# Mutating a nanobody against a bacterial DUF4276 family protein

Our target was a bacterial protein of the DUF4276 family. Its site combined a helix face, part polar and part hydrophobic, with the loops beside it, and our binder was a 125-residue nanobody. Every structure and outcome here was computed rather than measured, with each mutation's effect inferred from a predicted complex.

The target: MKEIRYTLLSDGSSDKALLPILTWLLRLHGVECAIQSQWADFRRLPQQPQDHSKRIELSLNLYPCDLLFIHRDAEKEPREKRVSEIKKAVEGIRESVSVPFICVVPVRMTEAWLLFDEAAIRRAAENPRGKQPLNLPNLSKCEELPDPKQYLCQLLRQASGLTGRRLKKFRAREREKIQRIAELIDDFSALQSLSAFQLLEADIKQMLKRQSW

The starting nanobody: EVQLVESGGGVVQPGGSLRLSCAASGFTFRKRLMSWVRQAPGKGPEWVSSILRSGAFTLYADSVKGRFTISRDNSKNTLYLQMNSLRPEDTALYYCARDLTYEQIISGRVYLPHSSQGTLVTVSS

Here is the predicted structure of the unmutated complex.
Amino acid sequence: MKEIRYTLLSDGSSDKALLPILTWLLRLHGVECAIQSQWADFRRLPQQPQDHSKRIELSLNLYPCDLLFIHRDAEKEPREKRVSEIKKAVEGIRESVSVPFICVVPVRMTEAWLLFDEAAIRRAAENPRGKQPLNLPNLSKCEELPDPKQYLCQLLRQASGLTGRRLKKFRAREREKIQRIAELIDDFSALQSLSAFQLLEADIKQMLKRQSW
Amino acid sequence: EVQLVESGGGVVQPGGSLRLSCAASGFTFRKRLMSWVRQAPGKGPEWVSSILRSGAFTLYADSVKGRFTISRDNSKNTLYLQMNSLRPEDTALYYCARDLTYEQIISGRVYLPHSSQGTLVTVSS
Repeated sequence: MKEIRYTLLSDGSSDKALLPILTWLLRLHGVECAIQSQWADFRRLPQQPQDHSKRIELSLNLYPCDLLFIHRDAEKEPREKRVSEIKKAVEGIRESVSVPFICVVPVRMTEAWLLFDEAAIRRAAENPRGKQPLNLPNLSKCEELPDPKQYLCQLLRQASGLTGRRLKKFRAREREKIQRIAELIDDFSALQSLSAFQLLEADIKQMLKRQSW
Repeated sequence: EVQLVESGGGVVQPGGSLRLSCAASGFTFRKRLMSWVRQAPGKGPEWVSSILRSGAFTLYADSVKGRFTISRDNSKNTLYLQMNSLRPEDTALYYCARDLTYEQIISGRVYLPHSSQGTLVTVSS
């Protein structure tokens, strides 16, 4: 068979942590060909659209793909509201979109999906043999955390074992460490118990069935 | 076969205006990002401006922003560049191009995948 190329369009660069998760979900559900992932980065363009429909259209033009993932953090809103906003933005594009798309809307934010793997957190903190106890949240509670990103940053700091000036330098690179956690996780199956993840997984399965991939 | 035919160039004084056209055929024009590229004497091709397939968003090189306006008419398969407040450094052969990549736009350096005549713009007193 041939390869599948997908693009992730997200609001922030920290959401690149979704790429390993999305690739894993595609593999889990039967994609056996090569998968090429892209993150749509517009920040270096001389002008950037603010409107979501224009951002989606720009992504399709500059990052052509077989499948588009459109991400929004739910934050304080219900997931369904973000999904509706995404669908309305796609409908607002003057030329019809022929590429299938899937909404990616974690409860609160993407970091809620990175809190479960202690070994990956310790490795990303560059202290894989560290013995500091980490207070990982119960998996069932990850979607209830008000600020999963802050919680994850605190876990990374604890796992690092650093203090003082070294900790200050470590904190300056926390975004990179968060991305590294997603890259180090081999198995995201623990997330299959989380509601927003289940909905994403169901959408992927339905899309793969419709496309006969 | 893809064909792009540029027209509307000429000689103007500094501060003058020109409107370039690009007639497209051999592909589905309304589905493609379109761009203007220029090549000054002795220089490599330089990205000028791009427009999304719908016309809903436009990008401009800093050197032309505020002076040039890209537009398209998908019913006529035609791309336009309105050039106002022309300067001697705008003197170049102007080409239209389809499907420029992100890297070509951010770098400003373009490799044209086909040959065309372009349309010459000369700005001189």

Residues are numbered sequentially along each chain, with no antibody scheme. At the start, binder L33, L52 and S54 met the target helix around E57, L58 and N61. Binder W47, F57, L59 and Y60 lay along the target loop from P46 to P49, while binder Y102 reached target D41, L45, L62 and Y63.

## F57Y

We begin with F57Y, for which predicted affinity worsened sharply. Binder F57 had rested against target Q47, Q48 and P49. Tyrosine adds only a hydroxyl, yet the variant could not be placed reliably. Perhaps there was no room for a polar group at the ring's tip.

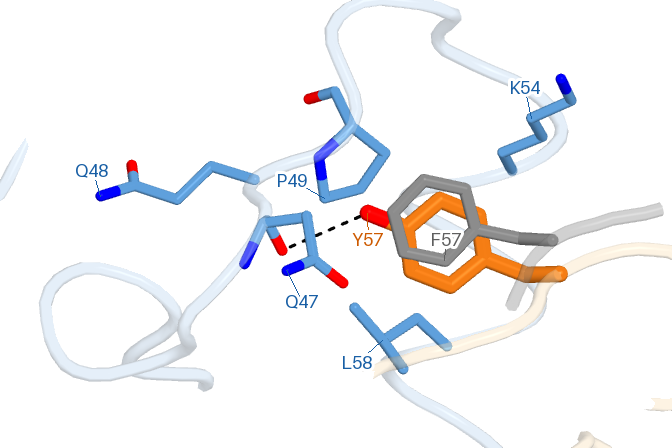
Binder F57Y is shown with the old side chain gray, the new one orange, and target Q47, Q48, P49, K54 and L58 blue. Each close-up shows one of several predicted models, with close polar atoms joined by dashes; the discussion ignores those that don't recur across predictions.

## F57K+I106W

For F57K+I106W, the computed verdict was a heavy loss. Lysine took the aromatic ring away from the target loop, and tryptophan added bulk where binder I106 had met target R44. No dependable pose emerged, and either mutation could have been responsible.

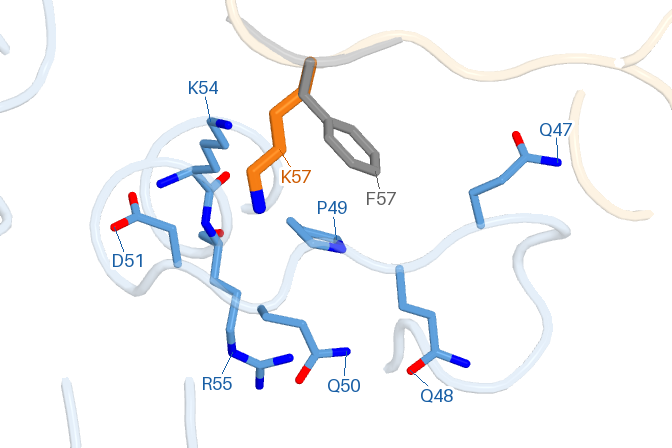
Binder F57K is laid onto the earlier design's pose, beside target Q47 through D51, K54 and R55.

## R53Y+S54N

The binder bearing R53Y+S54N was predicted to underperform the running best by far. Binder R53 had only grazed the target, but S54 had hydrogen-bonded to target E57 and leaned on R94. Larger asparagine may have disturbed that fit, though with two mutations and no trustworthy pose we cannot tell.

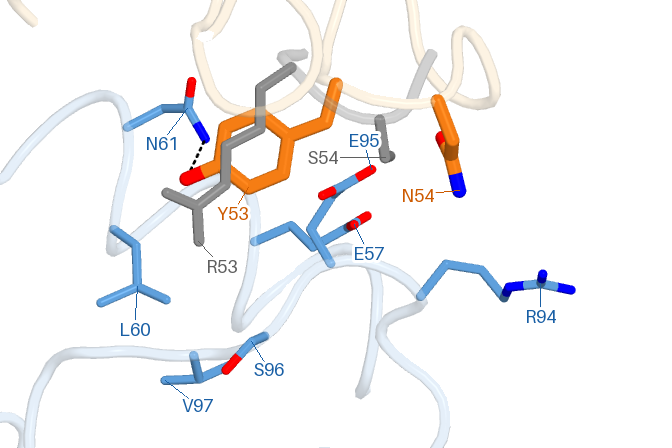
Binder R53Y+S54N is shown with target E57, L60, N61 and R94 through V97.

## Y111E

Y111E gave a stronger predicted hit than the running best and was carried forward. Neither residue made steady contact with the target. Elsewhere, binder R53 settled against target N61, and binder R30 lost its salt bridge to target E95. These contacts do not readily explain the gain.

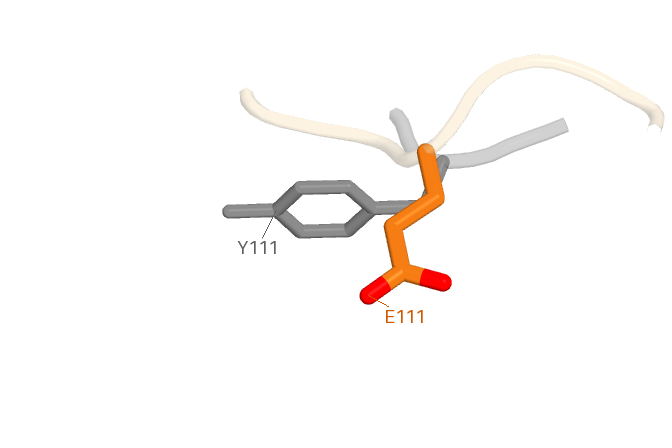
Binder Y111E is shown with no target residue close enough to draw.

## A56G

With A56G, predicted affinity worsened. Alanine had brushed target K54 and E57. Glycine made a backbone hydrogen bond to K54, and binder L33 gained one to target N61. So extra bonds did not guarantee a better design, and glycine's flexibility may have offset them here.

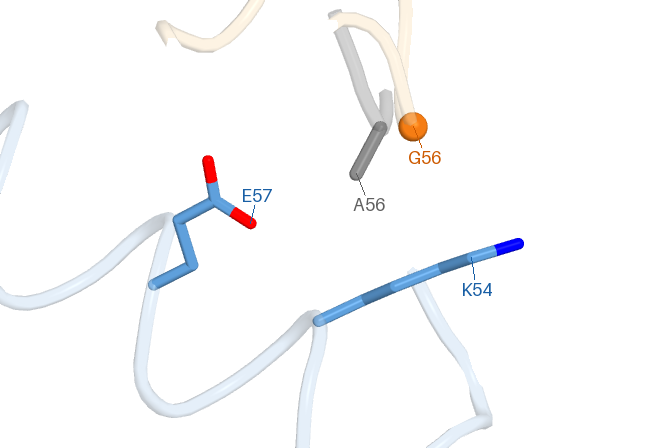
Binder A56G is shown beside target K54 and E57.

## R53K

The computed verdict on R53K was a loss. Both residues lay against target N61 and made a backbone hydrogen bond to it. Charge and contacts were preserved, leaving the decline unexplained.

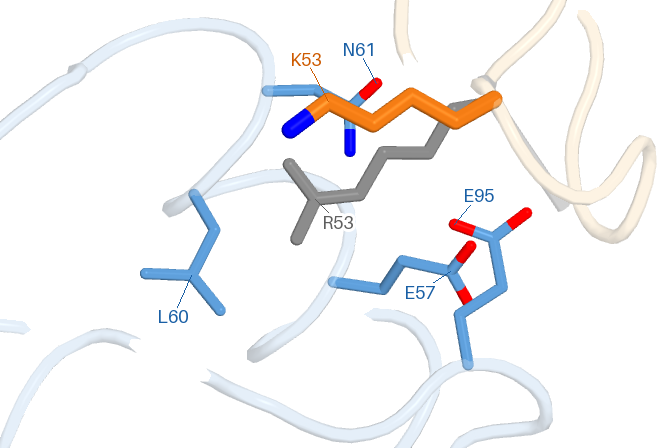
Binder R53K is shown with target E57, L60, N61 and E95.

## L52S+L59Q

The binder bearing L52S+L59Q fell far below the running best in the prediction. Binder L52 had covered target E57, L58 and N61, and binder L59 had touched target Q47. With both made polar, no reliable pose remained. Lost hydrophobic surface is a plausible cause, but we cannot divide the blame.

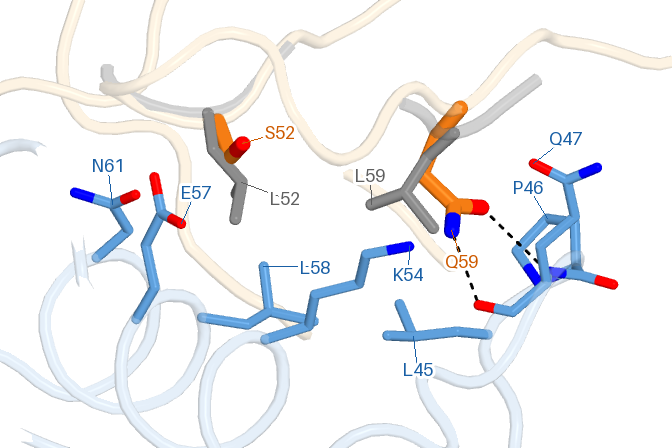
Binder L52S+L59Q is shown with target L45, P46, Q47, K54, E57, L58 and N61.

## L52T+Y102P

L52T+Y102P made a stronger predicted hit and joined Y111E in the running best. Threonine, which has both a hydroxyl and a methyl group, hydrogen-bonded to target E57 while keeping contact with L58. Proline gave up tyrosine's hydrogen bond to the backbone of target D41 and sat against L62 and Y63, suitable partners for its nonpolar ring.

Binder L33, F57 and I105 also gained contacts with target L62, L58 and P46, respectively. That suggests a closer hydrophobic fit, with the credit belonging to the pair.

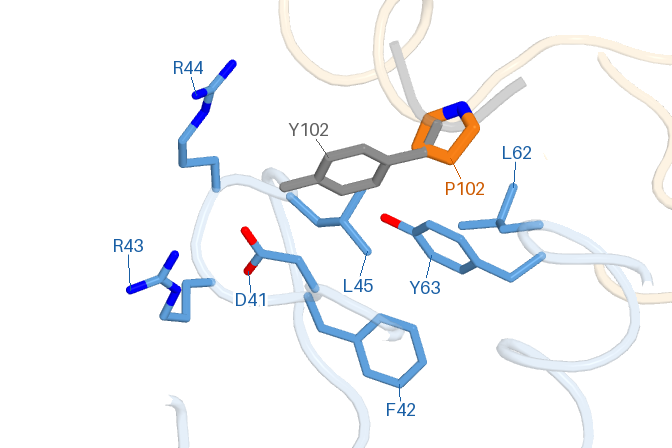
Binder Y102P is shown with target D41 through L45, L62 and Y63.

## I106D

With I106D, predicted affinity was about maintained, and the running best stood. Isoleucine had touched target R44 and L45, whereas aspartate kept only R44. A negative charge near that arginine may have compensated for the lost hydrophobic contact.

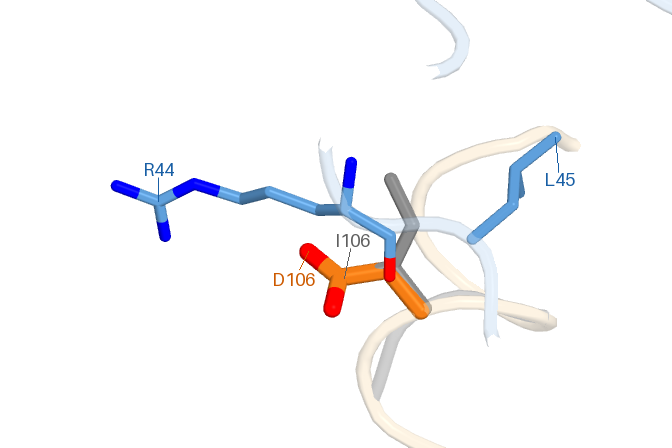
Binder I106D is shown beside target R44 and L45.

## R53N

For R53N, the computed verdict was a gain, and the mutation was kept. Arginine had stretched across target E57, N61 and E95, bonding to the E95 backbone. Asparagine concentrated on N61, keeping the backbone hydrogen bond there and adding another through its side chain.

Binder L33 regained its backbone bond to target N61, binder T52 met N61 too, and binder S54 reached target E95. A short amide seems to have paired well with the target's amide while letting its neighbours draw closer.

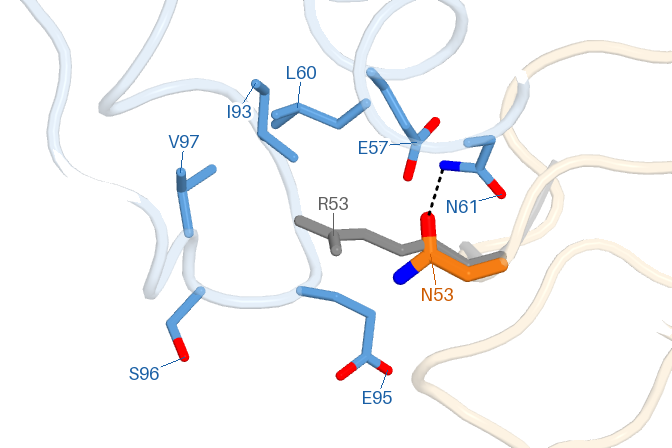
Binder R53N is shown with target E57, L60, N61, I93 and E95 through V97.

## N53K

The binder bearing N53K was predicted to underperform the running best. Lysine kept the backbone bond to target N61 but lost the side-chain one. Binder L33 also lost its bond to N61, and binder R30 and N74 lost contacts with target E95. A new salt bridge from binder E103 to target R44 apparently did not compensate.

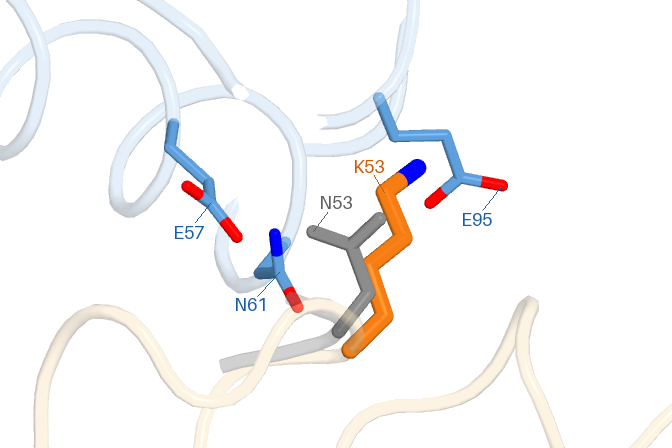
Binder N53K is shown with target E57, N61 and E95.

## L33M+A56G

L33M+A56G gave a predicted hit comparable to the running best and was not kept. Methionine still touched target N61 and L62, though without leucine's backbone bond, and binder I106 left target L45. Glycine only skimmed target K54 and E57. Notice that A56G alone had hurt earlier; either methionine or the intervening mutations could have made the difference.

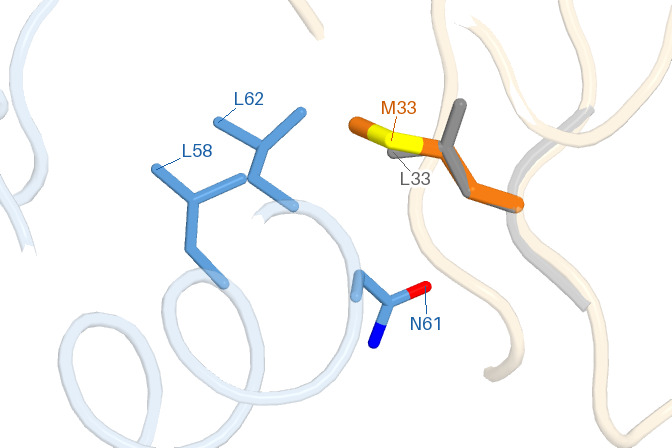
Binder L33M is shown with target L58, N61 and L62.

## T52Q

With T52Q, predicted affinity dropped steeply. Threonine had contacted target E57, L58 and N61. Glutamine traded the E57 hydrogen bond for one to the backbone of target K54 and left L58 and N61. Binder L33 lost its bond to N61, and binder S54 and N74 lost contacts with target E95. The longer polar side chain probably fitted the helix poorly.

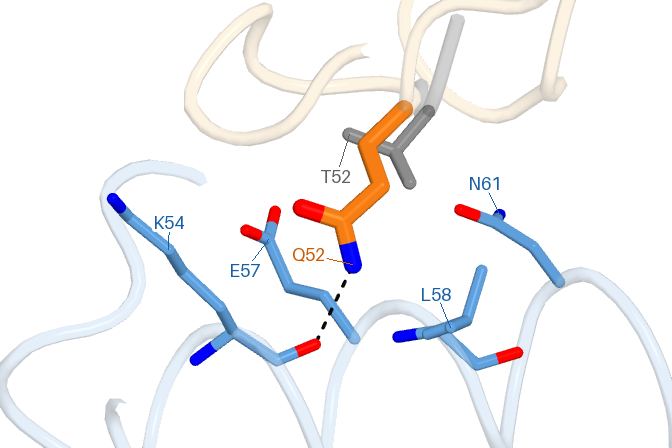
Binder T52Q is shown with target K54, E57, L58 and N61.

## I105V

The computed verdict on I105V was neutral, so isoleucine stayed. It had rested on target P46, while the shorter valine only grazed L45, P46 and L62. Binder I106 also lost touch with target L45. Those contacts appeared to be dispensable.

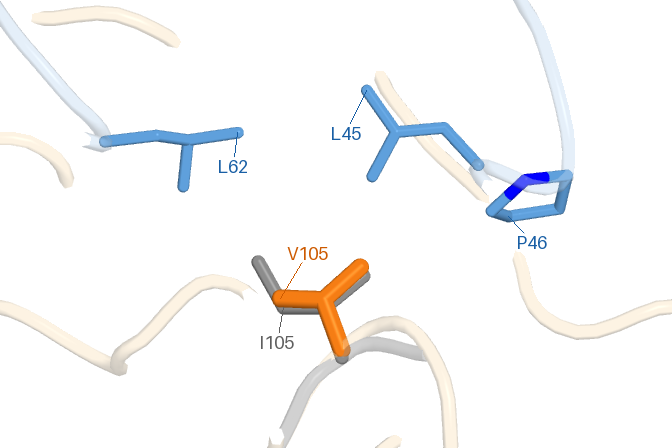
Binder I105V is shown with target L45, P46 and L62.

## A56D

The binder bearing A56D was predicted to perform like the running best, which stood. Alanine had made only glancing contacts. Aspartate formed a salt bridge with target R94 but also approached the negative target E57, so attraction and repulsion may have cancelled.

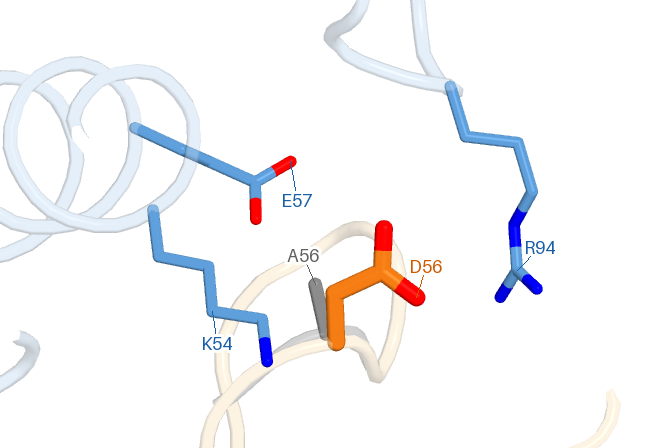
Binder A56D is shown with target K54, E57 and R94.

## R32Y+A56L

R32Y+A56L made a comparable predicted hit and was not carried forward. Binder position 32 scarcely reached target N61 either way. Leucine settled against target S53, K54 and E57, and binder N53 gained a hydrogen bond to target S96. However, binder R30 lost its salt bridge to target E95, and binder L33 its bond to target N61, perhaps making an even trade.

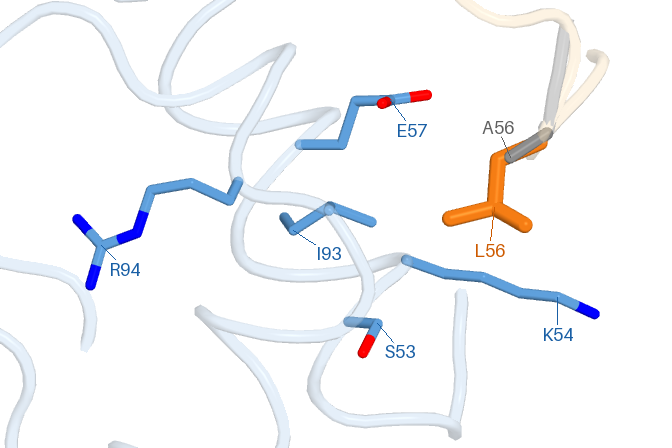
Binder A56L is shown with target S53, K54, E57, I93 and R94.

## T58S

With T58S, predicted affinity held about steady, and threonine stayed. Both residues merely brushed target Q47, so the missing methyl group probably had little work to do.

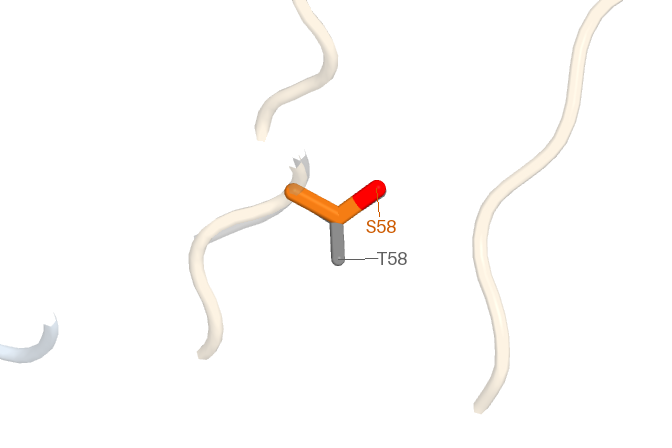
Binder T58S is shown with no target residue near enough to draw.

## L52T+R53N+Y102P+Y111E

The overall best in this ranked series carried L52T+R53N+Y102P+Y111E. It was predicted to be far better than the start, with a confidently modelled interface.

Its sequence: EVQLVESGGGVVQPGGSLRLSCAASGFTFRKRLMSWVRQAPGKGPEWVSSITNSGAFTLYADSVKGRFTISRDNSKNTLYLQMNSLRPEDTALYYCARDLTPEQIISGRVELPHSSQGTLVTVSS

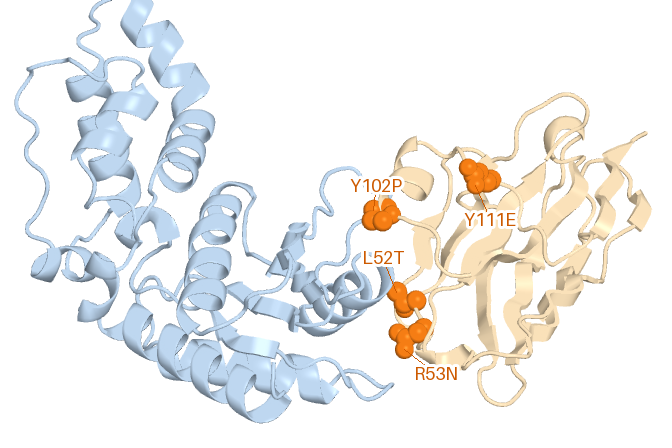
The whole complex is shown with the target pale blue, the binder pale orange, and side chains that differ from the start as orange spheres.

So what did this target want? At the helix, the predictions favored compact polar residues on the binder: T52 and S54 bonding to target E57, and N53 bonding to target N61. Around them they favored nonpolar surface, with binder F57 against target Q47 to P49 and L58, binder L33 against target L62, and binder P102 against target L62 and Y63. Remember that the gain from T52 and P102 was seen only as a pair.

The predictions also preferred glutamate at binder 111, for unclear reasons, and tolerated aspartate at 56 or 106, serine at 58 and valine at 105. They argued against tyrosine at binder 57, glutamine at 52, lysine at 53, and the combination of serine at 52 with glutamine at 59, while glycine at 56 was at best neutral.